# Side-chain chemistry at a minibinder interface with an Oscillospiraceae protein

A surface of short strands and loops poses a mixed chemical problem: a binder must cover nonpolar patches while finding partners for the charges and exposed backbone groups between them. The target here is a large polyvalent protein associated domain-containing protein from Oscillospiraceae, possibly a single domain of it. All structures are modelled, and every verdict on binding is a prediction drawn from them rather than a measurement.

Target sequence: MILTINEDAYRFKTLSEFKSSMSRGGDVEFKWKGTDYTLSSIWPNEKMKFSIGPCTRVEKDCTVYDTVDELLEYKVGGDRLRDIITQAEIIDRTL

Starting minibinder, 74 residues: HEPKSYFVMVRRKRENGYRTVGKLLFPKELLDFVMSLVSELYGDFVFDEVYEAKQGNLVYVYESDNYHLELTAN

Computed backbone of the complex, before any changes:
């Protein structure tokens, strides 16, 4: 087996696994079609929300969603996050 | 007037972006303790700016050589 930091240990195998990780306050750094993205759980007003955008942006320039289901509709290079997250290269994430 | 709690997020600066390395939601009474701990872990921070997030919270931004820190007031 060739060891890489982005293989099976970090990959989301199912949408349920992804939703579970995010609901626990997870963070994800992933690559899709040559662009790196940061996805963070955040707690404005003590309520968990989800922030996503290209890694070159700070939080104020990211899109914020109230729920994981809404987050899953985020367009990543024209593709929905729900359709690509199980296949995207995961650079790092909360395990 | 005064926040009830804070959310701190620390991100390491990388060649092509940022990577979150720490975050914590804590009550206002722990502000000095948490910020002291953050300074021990990640080094000294210098205030950069404050902005109002889309949710209405004030967010205080701090920088160091290797880290970006945001402190959200709730």

Each round mutates one binder residue in the reference, the best design so far.

## Round 1: position 53

Mutating alanine 53 to serine gives a predicted gain, and this design becomes the reference. Neither residue, on the binder's third strand, makes steady contact with the target. Elsewhere, binder Gln55 reaches target Val64 while other contacts lapse, so the interface offers no clear explanation.

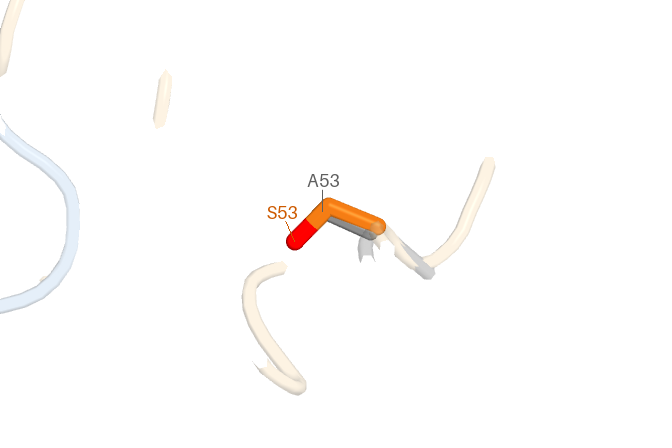
Alanine 53 to serine, with the old side chain gray and the new orange; target residues, blue in these close-ups, are too distant to appear. Here and below, any dashes link polar atoms that lie close in one sampled model; a bond that most other predictions lack is treated as absent in the text.

## Round 2: position 23

With lysine 23 to arginine, the modelled interaction gets weaker, so lysine stays. From the second strand, lysine forms a salt bridge with target Asp27 and hydrogen bonds to the backbone of Gly25 and Ser41. Arginine preserves these but loses the target's Ser41 side chain and Trp43. Its broad guanidinium group probably fits this site less well than a compact ammonium group.

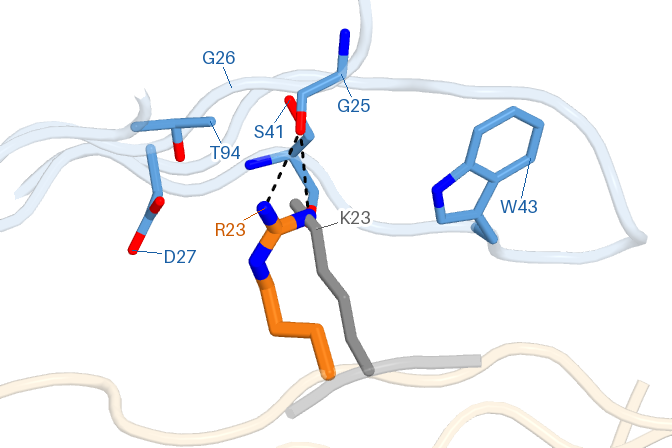
Lysine 23 to arginine, near target Gly25, Asp27, Ser41 and Trp43.

## Round 3: position 25

Leucine 25 to tyrosine brings a large predicted loss and is discarded. Leucine, also on the second strand, rests against target Trp43 and Glu46. Tyrosine adds a hydrogen bond to Glu46 but gives up Trp43, suggesting that an exposed polar bond cannot make up for a poorer nonpolar fit.

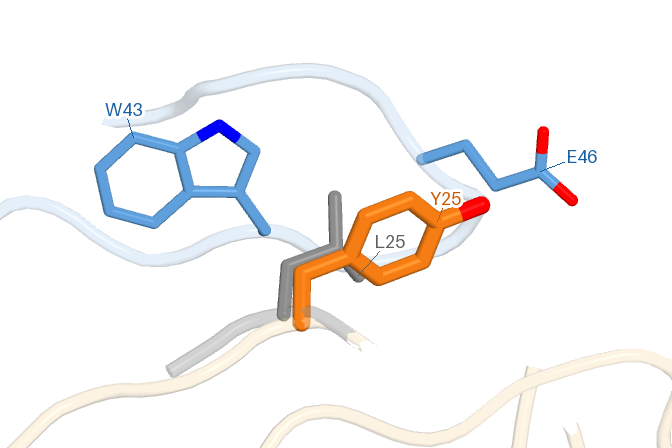
Tyrosine replaces leucine 25 beside target Trp43 and Glu46.

## Round 4: position 74

The asparagine 74 to arginine variant is expected to be a much weaker binder and is dropped. Both versions of this C-terminal residue hydrogen-bond to the backbone of target Trp43 and Asn45. With arginine, however, binder Ser5 and Leu25 lose contact with target Glu46. The longer side chain may disturb how this loop sits against the binder.

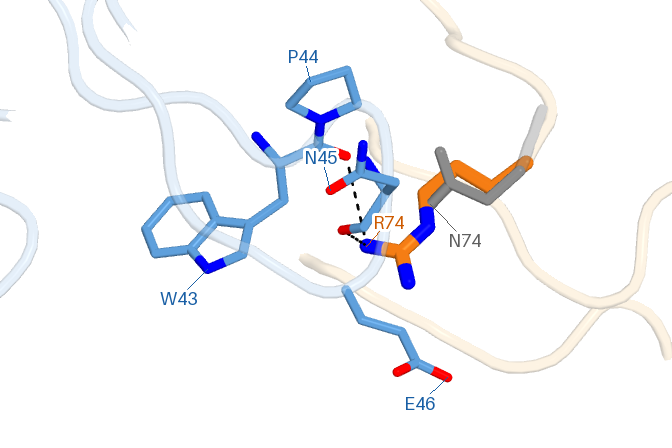
Asparagine 74 to arginine, at the target loop from Trp43 to Glu46.

## Round 5: position 25

Changing leucine 25 to isoleucine weakens the modelled interaction, and leucine is retained. Isoleucine still touches target Trp43 and Glu46, although binder Gln55 loses target Val64. The local contacts do not explain the loss; together with the tyrosine result, it suggests that leucine's particular shape matters.

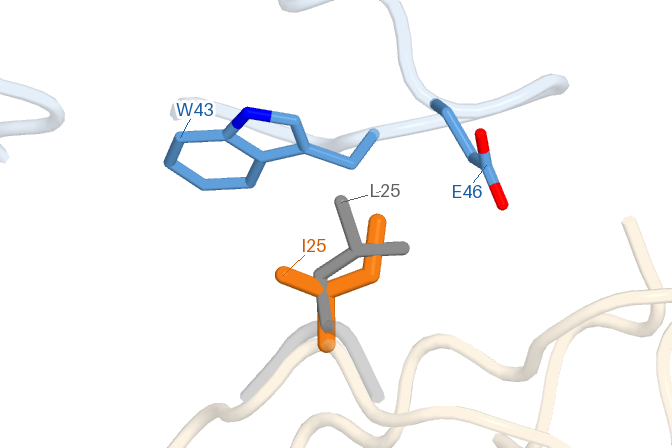
Leucine 25 to isoleucine, with target Trp43 and Glu46.

## Round 6: position 68

Histidine 68 to tyrosine leaves predicted binding about the same, so the reference stands. Histidine, on the fifth strand, has no steady target partner, whereas tyrosine reaches target Arg57. An aromatic ring can lie favorably against arginine, but this contact appears to add little.

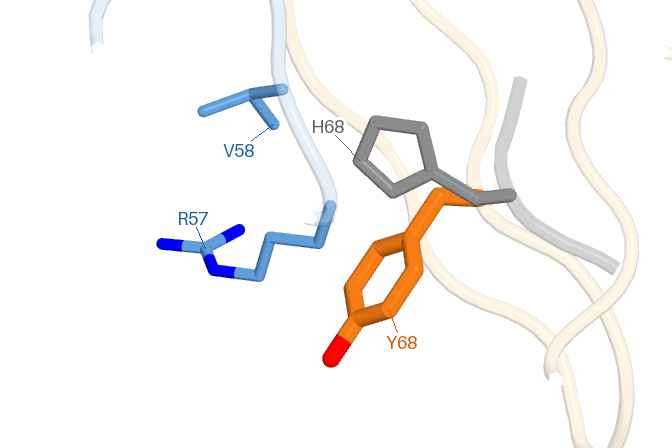
Histidine 68 to tyrosine, near target Arg57 and Val58.

## Round 7: position 57

Asparagine 57 to proline is expected to make a stronger binder and is carried forward. On the fourth strand, asparagine's hydrogen bond to target Asn45 gives way to proline's close contact with Pro44 and Asn45. Binder Gln55 also gains a backbone hydrogen bond to target Asn45, and binder Asn74 meets target Pro44. The rigid ring plausibly helps seat this region against the loop.

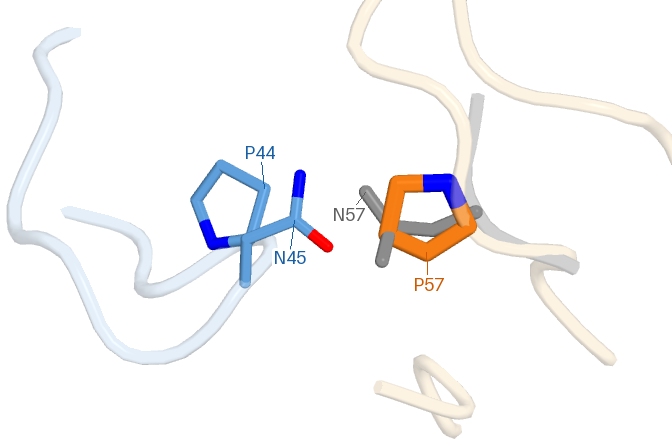
Proline replaces asparagine 57 beside target Pro44 and Asn45.

## Round 8: position 18

Predicted binding is essentially unchanged by tyrosine 18 to glutamine, which is not kept. In this reference, the second-strand tyrosine only grazes target Glu29 and Cys55 through Arg57. Glutamine hydrogen-bonds to the target's Thr56 backbone and touches Arg57, perhaps exchanging one modest contribution for another.

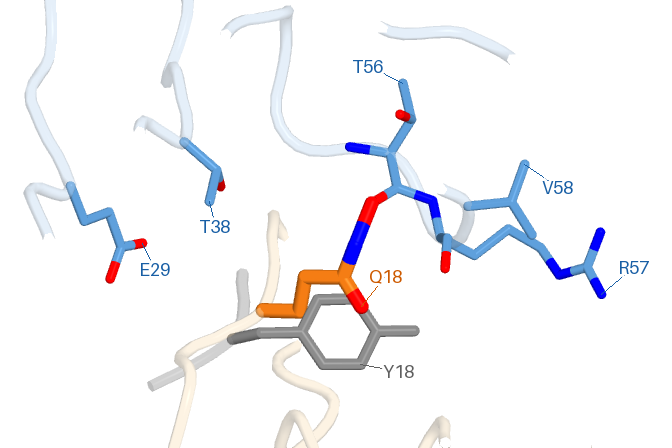
Tyrosine 18 to glutamine, near target Glu29, Thr56, Arg57 and Val58.

## Round 9: position 39

Serine 39 to arginine makes no appreciable predicted difference, and serine remains. Neither side chain engages the target from this position on the binder's helix, so the added charge has no partner across the interface.

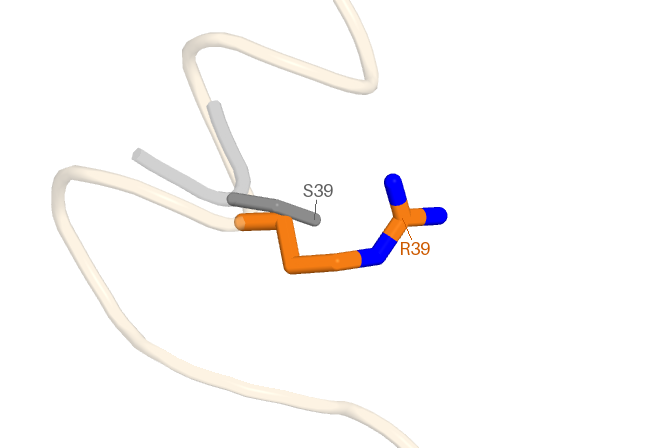
Serine 39 to arginine, with no target residue close enough to draw.

## Round 10: position 4

After lysine 4 to glutamine, the modelled interaction holds level and the reference is unchanged. Lysine, on the first strand, merely brushes target Glu46, and glutamine makes no steady contact. Such a loose pairing of opposite charges seems dispensable.

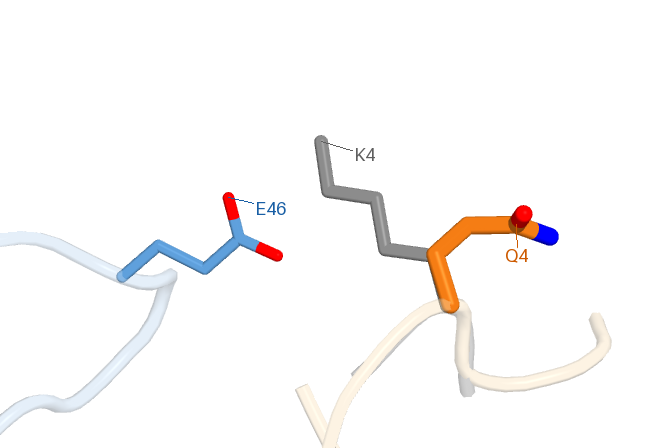
Lysine 4 to glutamine, near target Glu46.

## Round 11: position 55

A predicted loss follows glutamine 55 to tyrosine, so glutamine stays. This loop residue lies against target Pro44 and Val64 and forms a backbone hydrogen bond to Asn45. Tyrosine keeps all of these and also reaches target Lys49. The contacts do not account for the loss, though the bulkier ring may be harder to accommodate.

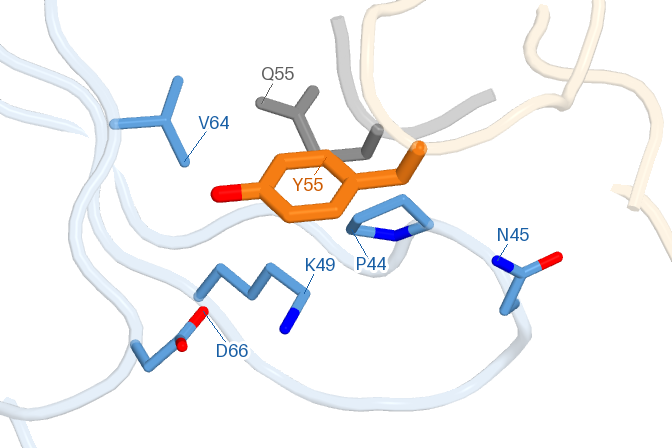
Glutamine 55 to tyrosine, among target Pro44, Asn45, Lys49 and Val64.

## Round 12: position 74

Asparagine 74 to glutamine makes the modelled interaction much weaker and is rejected. The hydrogen bonds to the target's Trp43 and Asn45 backbone survive, but contact with Glu46 disappears. Binder Leu25 also loses target Trp43, and binder Pro57 loses target Pro44. As with arginine, extra length seems to unsettle the neighbors, even when it amounts to one methylene group.

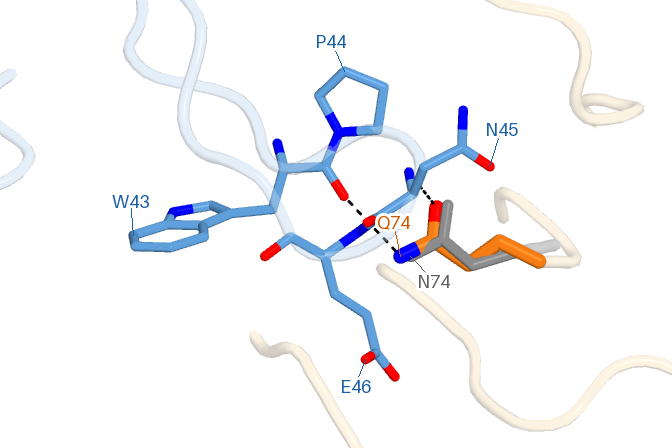
Glutamine replaces asparagine 74 beside target Trp43, Pro44, Asn45 and Glu46.

## Round 13: position 18

Tyrosine 18 to phenylalanine yields neither a predicted gain nor a loss and is set aside. Without the hydroxyl, the ring settles against target Thr56 and Arg57, which tyrosine only skims. The closer contact appears to be worth little.

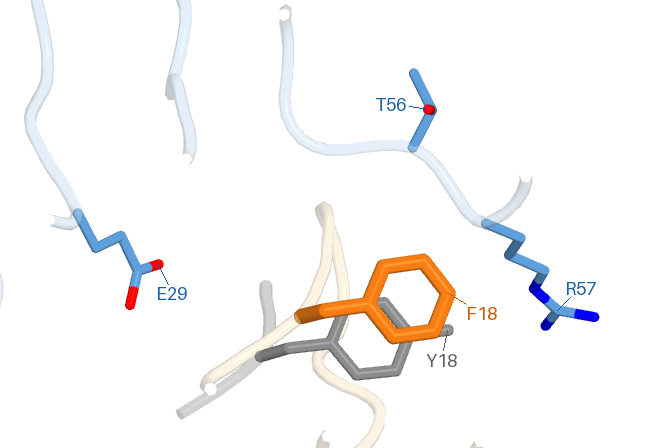
Tyrosine 18 to phenylalanine, near target Glu29, Thr56 and Arg57.

## Round 14: position 20

Threonine 20 to isoleucine produces a large predicted gain and becomes the reference. On the second strand, threonine touches target Asp27, whereas isoleucine lies against target Thr38. Binder Arg19 meanwhile leaves target Asp92 and forms a salt bridge with Glu29. Isoleucine keeps the branching that suits a strand while replacing a hydroxyl with hydrocarbon. Better nonpolar packing and the new charge pair may both contribute.

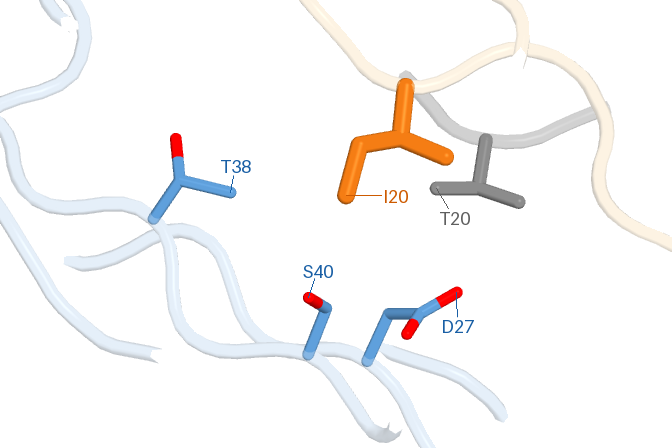
Threonine 20 to isoleucine, with target Asp27, Thr38 and Ser40.

## Round 15: position 70

The glutamate 70 to tryptophan design is expected to be a far weaker binder, and glutamate is kept. Although close to the like charge of target Glu59, this fifth-strand glutamate hydrogen-bonds to that residue's backbone. Tryptophan touches Glu59 without the bond, and binder Tyr18 loses its backbone pairing with target Cys55 and its contacts with Thr56 and Arg57. These losses apparently outweigh any relief from charge repulsion.

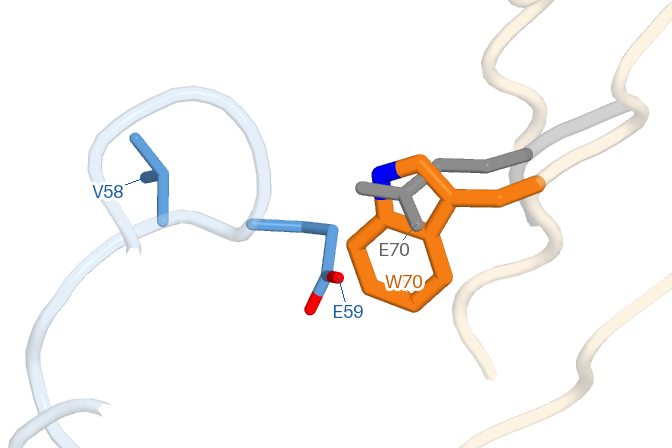
Glutamate 70 to tryptophan, beside target Val58 and Glu59.

## Round 16: position 18

In the Ile20 background, tyrosine 18 to phenylalanine again leaves the modelled interaction about level and is not adopted. Both residues now pair backbone to backbone with target Cys55 and lie along Thr56, Arg57 and Val58. None of these contacts requires the hydroxyl.

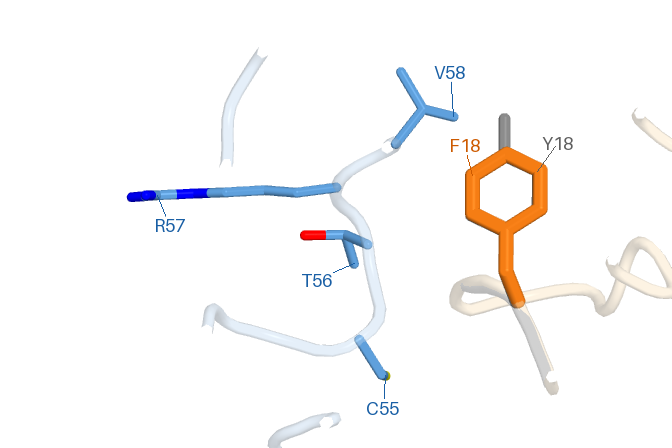
Tyrosine 18 to phenylalanine, along target Cys55 to Val58.

## Round 17: position 49

Glutamate 49 to tyrosine has little effect on predicted binding, so glutamate stays. On the third strand, a salt bridge with target Lys60 is replaced by a ring resting against the same lysine. Its charged tip and hydrocarbon stem can support either arrangement, apparently about equally well.

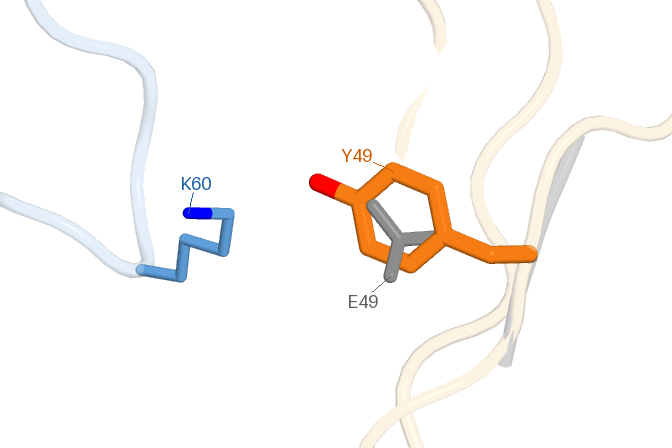
Glutamate 49 to tyrosine, beside target Lys60.

## The resulting design

The best design combines alanine 53 to serine, asparagine 57 to proline and threonine 20 to isoleucine. It is expected to be a much stronger binder than the starting design, and its interface is modelled with confidence.

Final sequence: HEPKSYFVMVRRKRENGYRIVGKLLFPKELLDFVMSLVSELYGDFVFDEVYESKQGPLVYVYESDNYHLELTAN

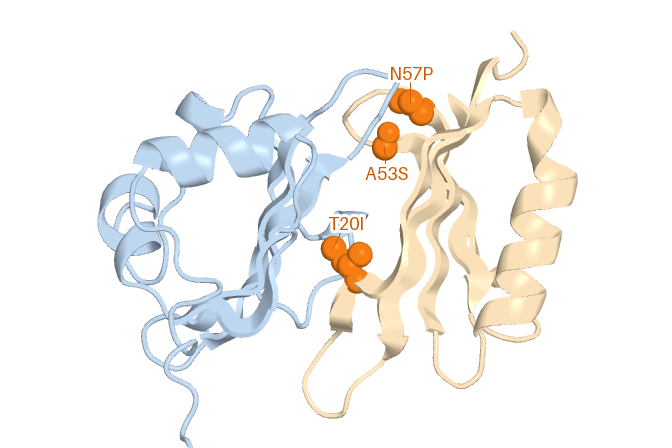
The final complex, with the target pale blue, the binder pale orange and the mutated side chains as orange spheres.

## What the predictions favor

At the target's Trp43 to Glu46 loop, the predictions favor a precise fit: leucine at binder position 25, proline at 57, glutamine over tyrosine at 55, and a short amide at 74. Longer side chains at 74 and tyrosine at 25 are especially worth avoiding.

On the binder's second strand, the models prefer nonpolar isoleucine at 20, facing target Thr38, and lysine at 23, between target Gly25, Asp27 and Ser41. Near target Glu59, binder position 70 does better with a glutamate that bonds to the backbone than with bulky tryptophan. Serine is favored at binder position 53, for reasons that remain unclear.

Binder Phe7 also covers target Ile42 and Trp43, Arg11 pairs with target Glu59, and Arg14 and Arg19 pair with target Glu29, but their importance is untested. Binder positions 4, 18, 39, 49 and 68 tolerate the substitutions tried. Overall, the predictions favor side chains that fit without displacing their neighbors, since extra bulk or an added contact does not by itself strengthen the modelled interaction.